Mutating a minibinder against a PPOX class F420-dependent enzyme

The target is a PPOX class F420-dependent enzyme from Actinomycetes.

Target sequence: MTTLGEAVALAQADRGLAVVSTLRADNTIQASLINAGILAHPATAETVLGFVTYGRVKLANLRQRPAVTLTFRDGWRWATVEGRAELAGPGDSPDWLGGPDQLRLLLREVFTACGGAHDNWAEYDQTMVDQGRVAVLVTPTRVYSNG

Starting binder sequence: GAVQRFLALLEDVEALLPLPENRELIRQLIAAARDAIARGDGEAVDDVMQLFSFYYNDFRNDLSDPADQEEMRRRWQALSRAIKNR

Backbone model:
């Protein structure tokens, strides 16, 4: 049985670098590269994956079809997390998101969870606003690996 | 446009980075951006920009001259706005 922590640890040296796979409307797969990390869900405190993106295709897919897969690798070792995505961003306001201040802090938390480093949070926050960044939280449903 | 300005920013920053690890990382981003641009793949360009954004602070802090750091900040801020409006 592979744990979520074991899966993410494979990419720790690469700051959680993972392939994220989402479903298009025709059920084909769109894949791209993101940095993902582990955090506590803001509403439930349960352990989730998070990543920050403005990738319009993956966000459009996840808004309509929240099934998502992330694959972490270290050479020949790999682990996959299947789960359901929840979006928090300027146009994506889940019931638990209290407003722009909570979004701002959530984006920082996800970035840090991924191994991101910044020494000027005001500058980071402005970049996130300027880019229209969205936090994607993934609740795991299945975790498996070759180990 | 914004994509060409992004590539130009990467190339200018690469020329100024002292640490070999940072130079290698930004060279990989440049290669990926050039390939995405040549293919007309806007989503791939966005992925490269997102990766650059993740490592931005590491690159900025590696620049020796505060004037270069401020110029990088200014250019990236302008590009971040342009990216949103693409």
């Amino acid at each position: 049985m592979t744990t979520l922590g074991e899966a993410v640890a494979l990419a720790q040296a690469d700051r959680g670098l993972a392939v994220v796979s989402t479903l298009r409307a025709d059920n084909t797969i769109q894949a791209s590269l993101i940095n993902a990390g582990i955090l506590a869900h803001p509403a439930t405190a349960e352990t989730v994956l998070g990543f920050v993106t403005y990738g319009r295709v993956k966000l459009a897919n996840l808004r309509q079809r929240p099934a998502v897969t992330l694959t972490f690798r270290d050479g020949w070792r790999w682990a996959t997390v299947e789960g359901r995505a929840e979006l928090a961003g300027p146009g994506d306001s889940p019931d638990w998101l209290g407003g722009p201040d909570q979004l701002r802090l959530l984006l920082r938390e996800v970035f840090t969870a991924c191994g991101g480093a910044h020494d000027n949070w005001a500058e980071y926050d402005q970049t996130m606003v300027d880019q229209g960044r969205v936090a994607v939280l993934v609740t795991p449903t299945r975790v498996y690996s070759n180990g | 446009g914004a994509v060409q300005r992004f590539l130009a920013l990467l190339e200018d920053v690469e020329a100024l980075l002292p640490l070999p690890e940072n130079r290698e990382l930004i060279r990989q981003l440049i290669a990926a951006a050039r390939d995405a641009i040549a293919r007309g793949d806007g989503e791939a360009v966005d992925d490269v920009m997102q990766l650059f954004s993740f490592y931005y602070n590491d690159f900025r802090n590696d620049l020796s001259d505060p004037a270069d750091q401020e110029e990088m900040r200014r250019r990236w801020q302008a590009l971040s706005r342009a990216i949103k409006n693409r």

However plausible they seem, all structures and binding effects here are computed predictions, not measurements.

Candidate 1. If the starting binder, our first incumbent, takes D to S at position 46 and D to N at position 58, both in helix 3, does it lose grip on the target? Prediction: Yes, its grip loosens, so the incumbent stays. D46 lies against target Y54 and hydrogen-bonds to it through its backbone, whereas serine only grazes it. Neutral N58 gives up the salt bridge to target R15. Either loss could outweigh the new bridge from binder R60 to target D119.

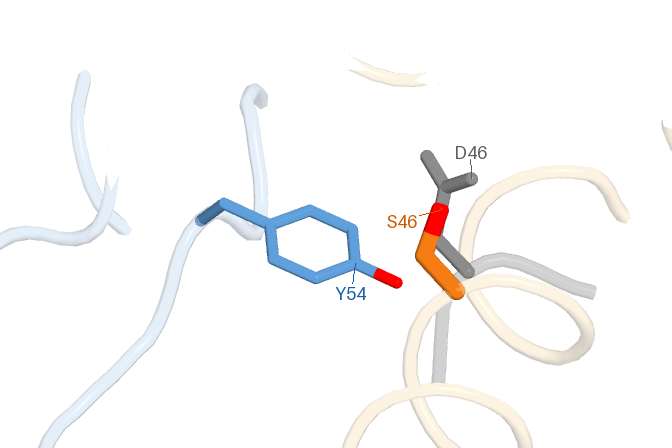
D to S at position 46 beside target Y54, with the old side chain gray, the new one orange and target residues blue. Dashes in these pictures mark polar contacts in a single prediction; a bond that most other predictions lack is treated as absent in the text.

Candidate 2. With D to N at position 47 and L to M at position 51, in helix 3, does binding suffer? Prediction: No, it holds about steady, and the incumbent stays. Position 47 trades a salt bridge with target K58 for a hydrogen bond to the backbone of target L33. Methionine keeps leucine's hydrophobic contact with L33 and also reaches target L17. Gains and losses may cancel.

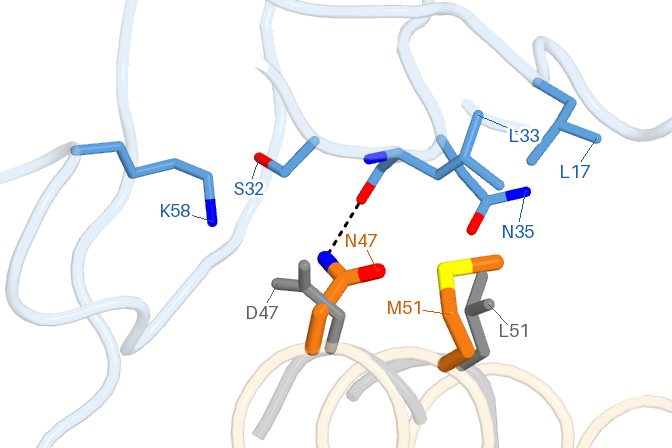
D to N at position 47 and L to M at position 51, with target L17, L33 and K58.

Candidate 3. Is N to H at position 57 in helix 3, with Q to Y at position 77 in helix 4, a gain or a loss? Prediction: Seemingly a loss, so neither is kept. Histidine replaces a hydrogen bond to the backbone of target A117 with bonds to target H118 and D119. Tyrosine bonds to target E123, which Q77 does not reach, while binder Y56 loses its own bond there. The added contacts do not readily explain the decline.

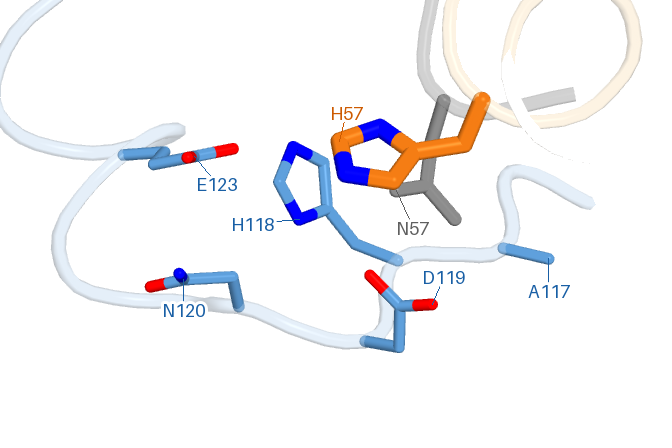
N to H at position 57, with target A117, H118 and D119.

Candidate 4. Do Q to E at position 50 and N to S at position 57, in helix 3, loosen the grip? Prediction: No, it tightens, and this becomes the incumbent. Glutamate keeps glutamine's hydrogen bonds to target T53 and the Y54 backbone, adds one to the G55 backbone and settles against R133, whose positive charge plausibly suits it. The smaller serine lets go of target A117 but still touches H118, and binder R60 pairs with target D119. Neither mutation can be credited alone.

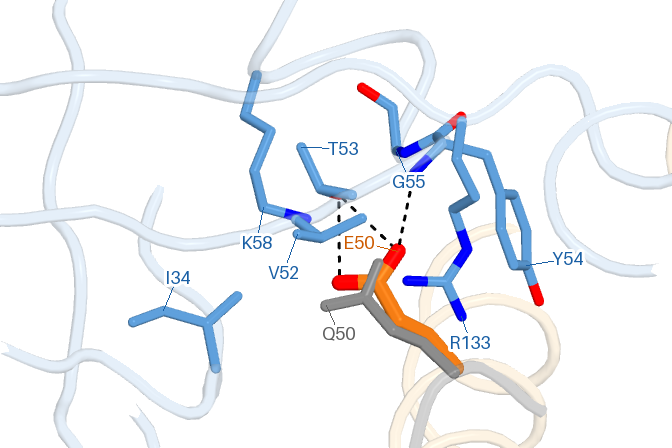
Q to E at position 50, with target T53, Y54, G55 and R133.

Candidate 5. Does binding suffer with W to H at position 76 and Q to R at position 77, in helix 4? Prediction: No, it improves, and both mutations join the incumbent. The bulky tryptophan only brushes target T127 and Q131, while histidine rests against T127. Arginine, like glutamine, hardly meets target D130, though their charges are complementary. Binder E50 exchanges its bond to target G55 for one from its backbone to R133, which binder S53 releases. A closer fit to the target helix may be the benefit.

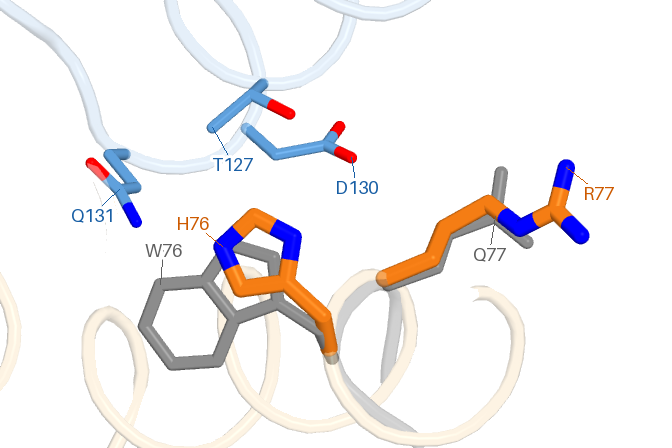
W to H at position 76 and Q to R at position 77, with target T127, D130 and Q131.

Candidate 6. What of S to D at position 53 and R to Y at position 60, in helix 3: gain or loss? Prediction: Seemingly a large loss, and the incumbent stands. Aspartate keeps serine's bond to target Q131 and adds a salt bridge to R133, but binder E50 loses its backbone bond to that arginine. Tyrosine finds no lasting partner where R60 bridges target D119 and E123. Removing a positive charge from this acidic patch is probably costly.

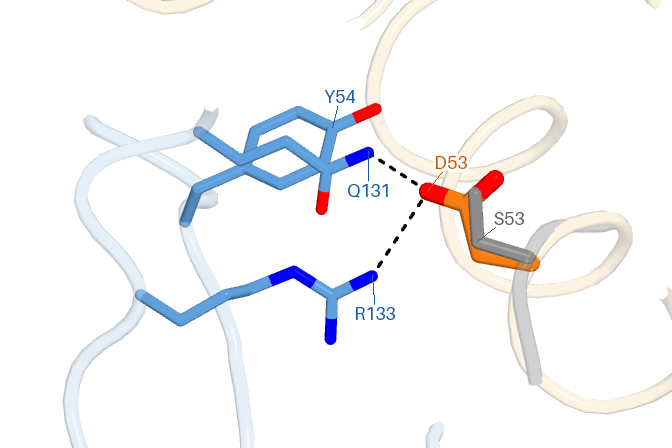
S to D at position 53, with target Y54, Q131 and R133.

Candidate 7. Would the binder lose grip with F to L at position 54 in helix 3 and K to R at position 84 in helix 4? Prediction: Yes, it loosens greatly, so both are dropped. The F54 ring nestles among target R15, N35, F111, C114 and G116, and leucine no longer reaches C114 or G116. Arginine extends lysine's contact with target Q131 to its neighbours and bonds to the V129 backbone. An underfilled pocket seems the likelier problem.

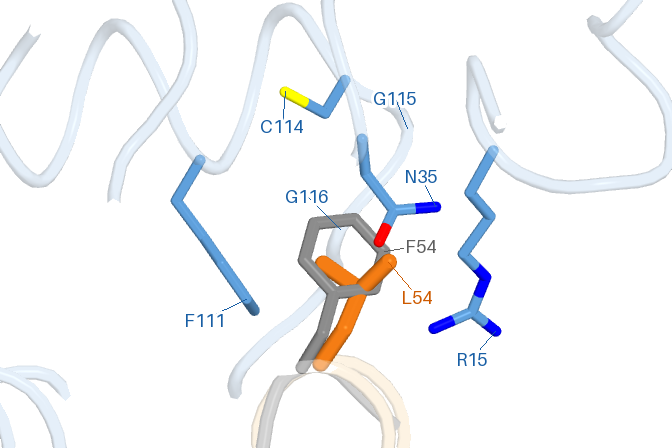
F to L at position 54, with target R15, N35, F111, C114 and G116.

Candidate 8. If F to T at position 54 comes with N to H at position 61, also in helix 3, does binding suffer? Prediction: Yes, severely, and the incumbent remains. Threonine hydrogen-bonds to target N35 but abandons F111, C114 and G116. Histidine preserves asparagine's bond to target D119. This points toward position 54, where a polar bond seems a poor substitute for buried aromatic surface.

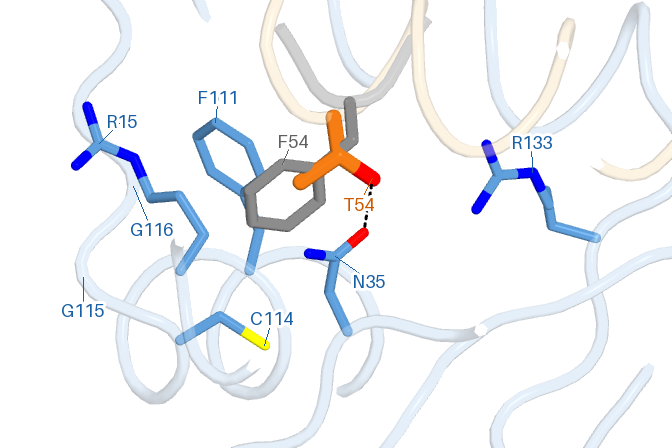
F to T at position 54, with target R15, N35, F111 and C114.

Candidate 9. Are I to V at position 83 in helix 4 and R to E at position 86, in the loop after it, a gain or a loss? Prediction: Seemingly neither, so the incumbent stays. Valine sits against target Y54 and Q131, where isoleucine only skims Y54. Glutamate removes a like-charge encounter with target R56 but makes little contact with it. These peripheral positions appear tolerant.

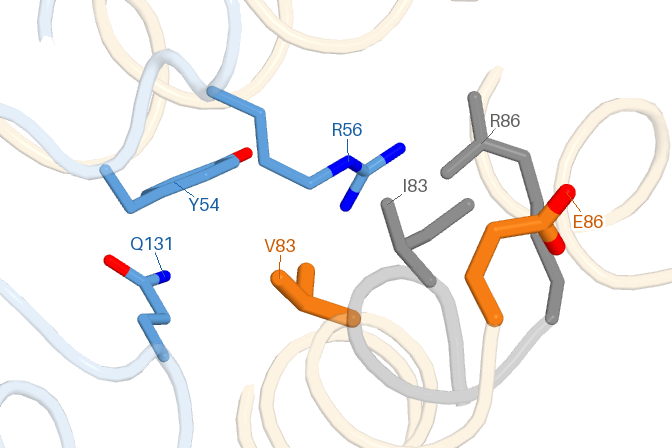
I to V at position 83 and R to E at position 86, with target Y54, R56 and Q131.

Candidate 10. Does the grip weaken with D to E at position 46 in helix 3 and R to H at position 73 in helix 4? Prediction: Yes, it weakens, and neither is kept. The longer glutamate retains the salt bridge to target R56 but loses both the contact and the backbone bond with target Y54, so length may matter as well as charge. Histidine turns arginine's salt bridge with target E123 into a hydrogen bond, and binder Y56 loses its bond to E123.

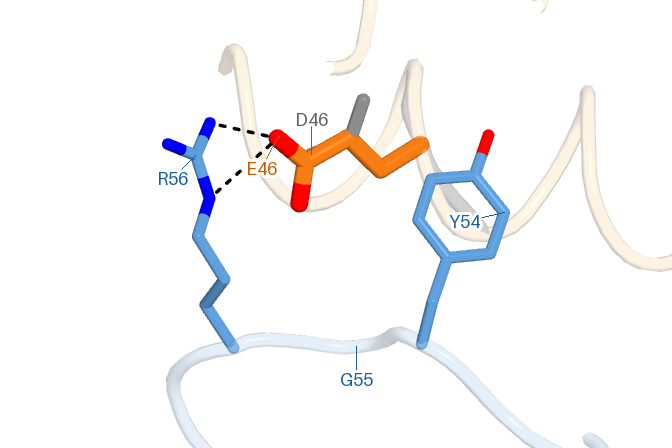
D to E at position 46, with target Y54, G55 and R56.

Candidate 11. Would binding suffer from L to F at position 51 in helix 3 and R to K at position 73 in helix 4? Prediction: No, it is about level, and the incumbent stays. Like methionine earlier, phenylalanine touches target L17 as well as L33. Lysine stays against target E123 without the salt bridge, and binder D47 loses its bridge to target K58. Position 51 seems to accept several hydrophobic shapes.

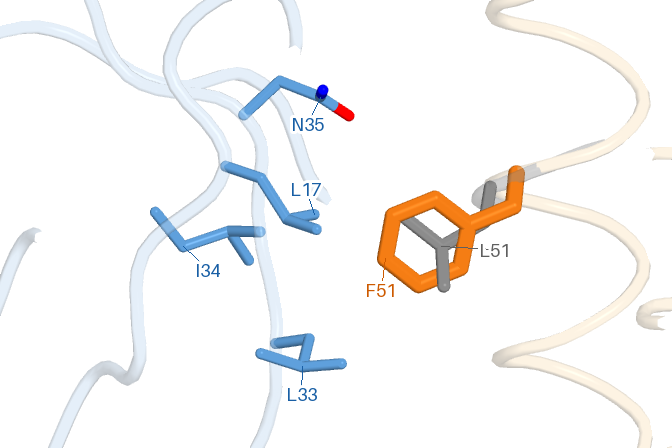
L to F at position 51, with target L17, L33, I34 and N35.

Candidate 12. How would you call F to A at position 54 with D to F at position 58, in helix 3: gain or loss? Prediction: Seemingly a heavy loss, and both are discarded. Alanine all but vacates the pocket that F54 fills. The new ring at 58 leans on target R15 but cannot form aspartate's salt bridge. Binder S57 and N61 also lose hold of target H118 and D119, suggesting that this end of the helix comes loose.

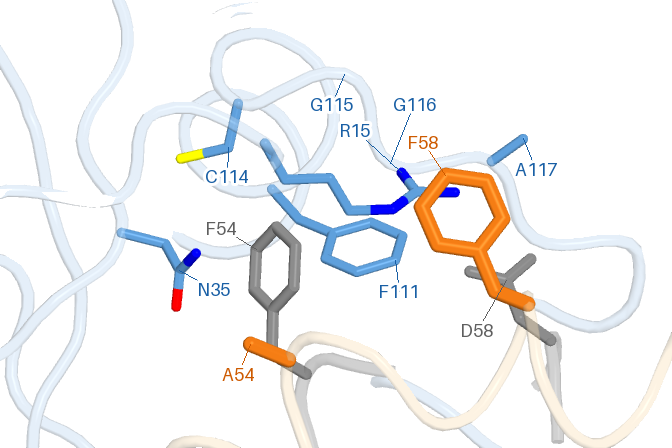
F to A at position 54 and D to F at position 58, with target R15, N35, F111 and C114.

Candidate 13. With F to Y at position 54 and Y to F at position 56, in helix 3, does the binder lose grip? Prediction: Yes, by a wide margin, so the incumbent stands. Tyrosine keeps most of the pocket contacts and bonds to the backbone of target G116 instead of resting on it. Phenylalanine at 56 still touches target E123 but has no hydroxyl to bond with it. Either that loss or the cost of fitting a hydroxyl into the pocket could be responsible.

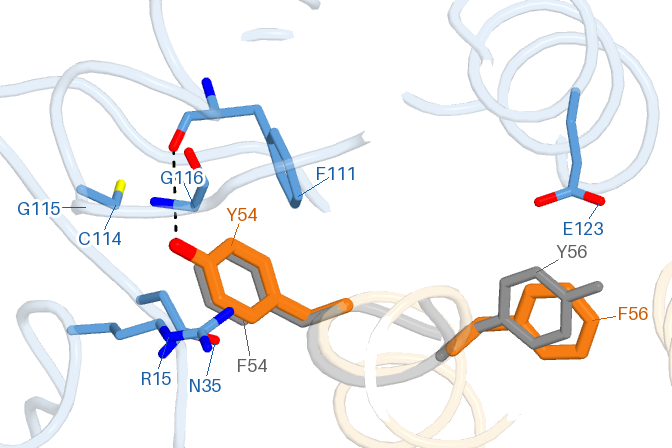
F to Y at position 54 and Y to F at position 56, with target F111, G116 and E123.

Candidate 14. Does binding suffer under S to G at position 57 in helix 3 and H to R at position 76 in helix 4? Prediction: Yes, badly, and neither is kept. Glycine loses serine's contact with target H118 and, being flexible, may unsettle the helix. Arginine lies against target T127 as histidine does. Binder E50 gains a salt bridge to target K58 but leaves R133, and binder D46 no longer rests on target Y54.

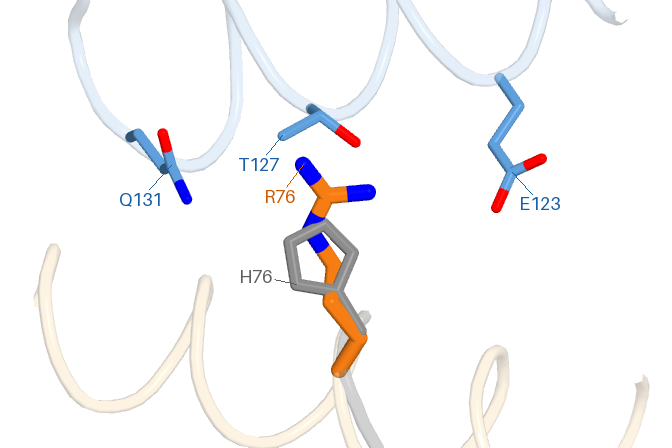
H to R at position 76, with target E123, T127 and Q131.

Candidate 15. Is S to D at position 53 with S to G at position 57, in helix 3, a gain or a loss? Prediction: Seemingly a large loss, leaving the incumbent in place. Aspartate again adds a bridge to target R133 while binder E50 loses its backbone bond there, and glycine again gives up target H118. Both mutations have now fared poorly with different partners, which casts suspicion on each without isolating either.

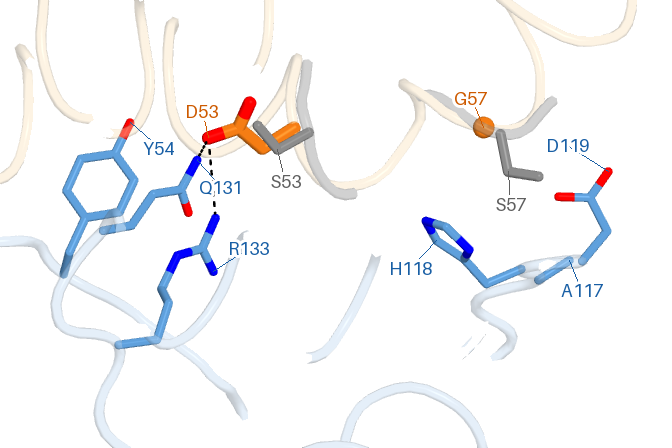
S to D at position 53 and S to G at position 57, with target H118, Q131 and R133.

Candidate 16. Would Y to L at position 55 in helix 3 and S to H at position 80 in helix 4 loosen the grip? Prediction: Yes, sharply, so both are dropped. Leucine cannot make tyrosine's hydrogen bond to target N35 and only brushes R15. Histidine keeps serine's bond to target Q131, but its bulk may shift the binder, since binder D46 slips off target Y54 and binder E50 off target R133.

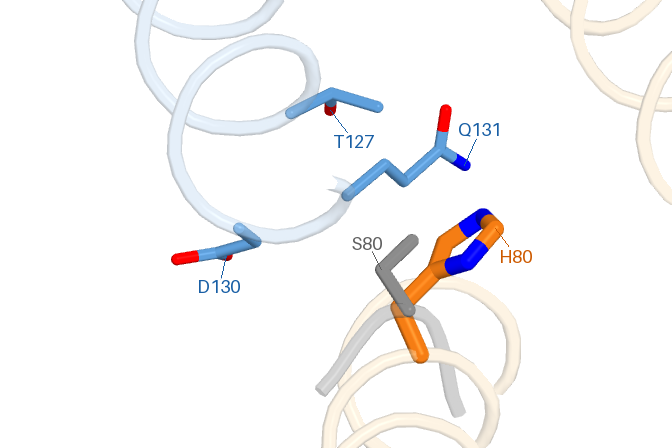
S to H at position 80, with target T127, D130 and Q131.

Candidate 17. If E to K at position 43 and M to R at position 49 are made in helix 3, does binding suffer? Prediction: Yes, severely, and the incumbent stays. E43 bonds to target Q30 and touches V57, while M49 lies against target Y54. The variant cannot be placed reliably on the target, so its contacts are unknown. Repulsion from target R56 and K58 is a possible cause.

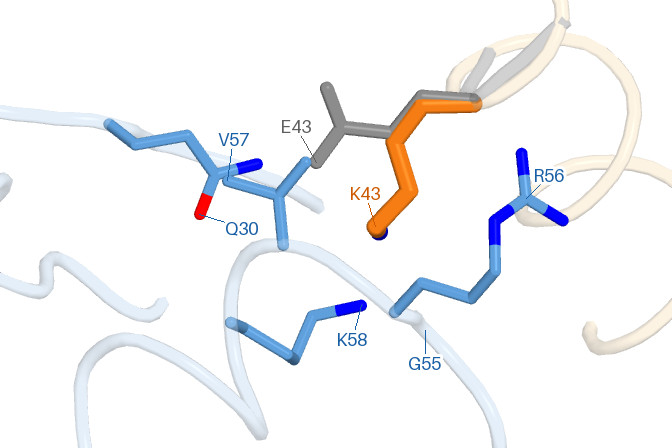
E to K at position 43, with the variant laid onto the incumbent's pose near target Q30, R56, V57 and K58.

The best design is candidate 5, predicted to bind far better than the start, with a confidently modelled interface. It carries Q to E at position 50, N to S at position 57, W to H at position 76 and Q to R at position 77.

Final binder sequence: GAVQRFLALLEDVEALLPLPENRELIRQLIAAARDAIARGDGEAVDDVMELFSFYYSDFRNDLSDPADQEEMRRRHRALSRAIKNR

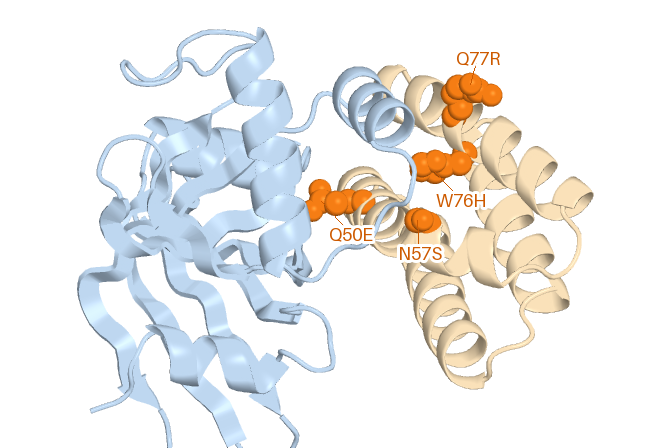
The final complex, with the target pale blue, the binder pale orange and side chains that differ from the start as orange spheres.

What does this target want? The predictions favor an interface carried by helix 3, with phenylalanine at binder position 54 filling the pocket around target F111 and C114. They favor acids near the target's basic residues: D46 by R56, E50 by R133 and D58 by R15. The acidic target D119 and E123 suit binder R60 and hydrogen-bond donors at 56 and 61. Binder Y55 bonds to target N35, and position 51 takes various hydrophobic side chains. Serines at 53, 57 and 80 and histidine at 76 complete the favored fit.

Because mutations come in pairs, the cautions are inferences. The predictions argue against replacing binder F54, changing the length of D46, placing aspartate at 53 or glycine at 57, and adding positive charges together at 43 and 49. An extra salt bridge or hydrogen bond is no assurance of better predicted binding when established contacts are lost along the way.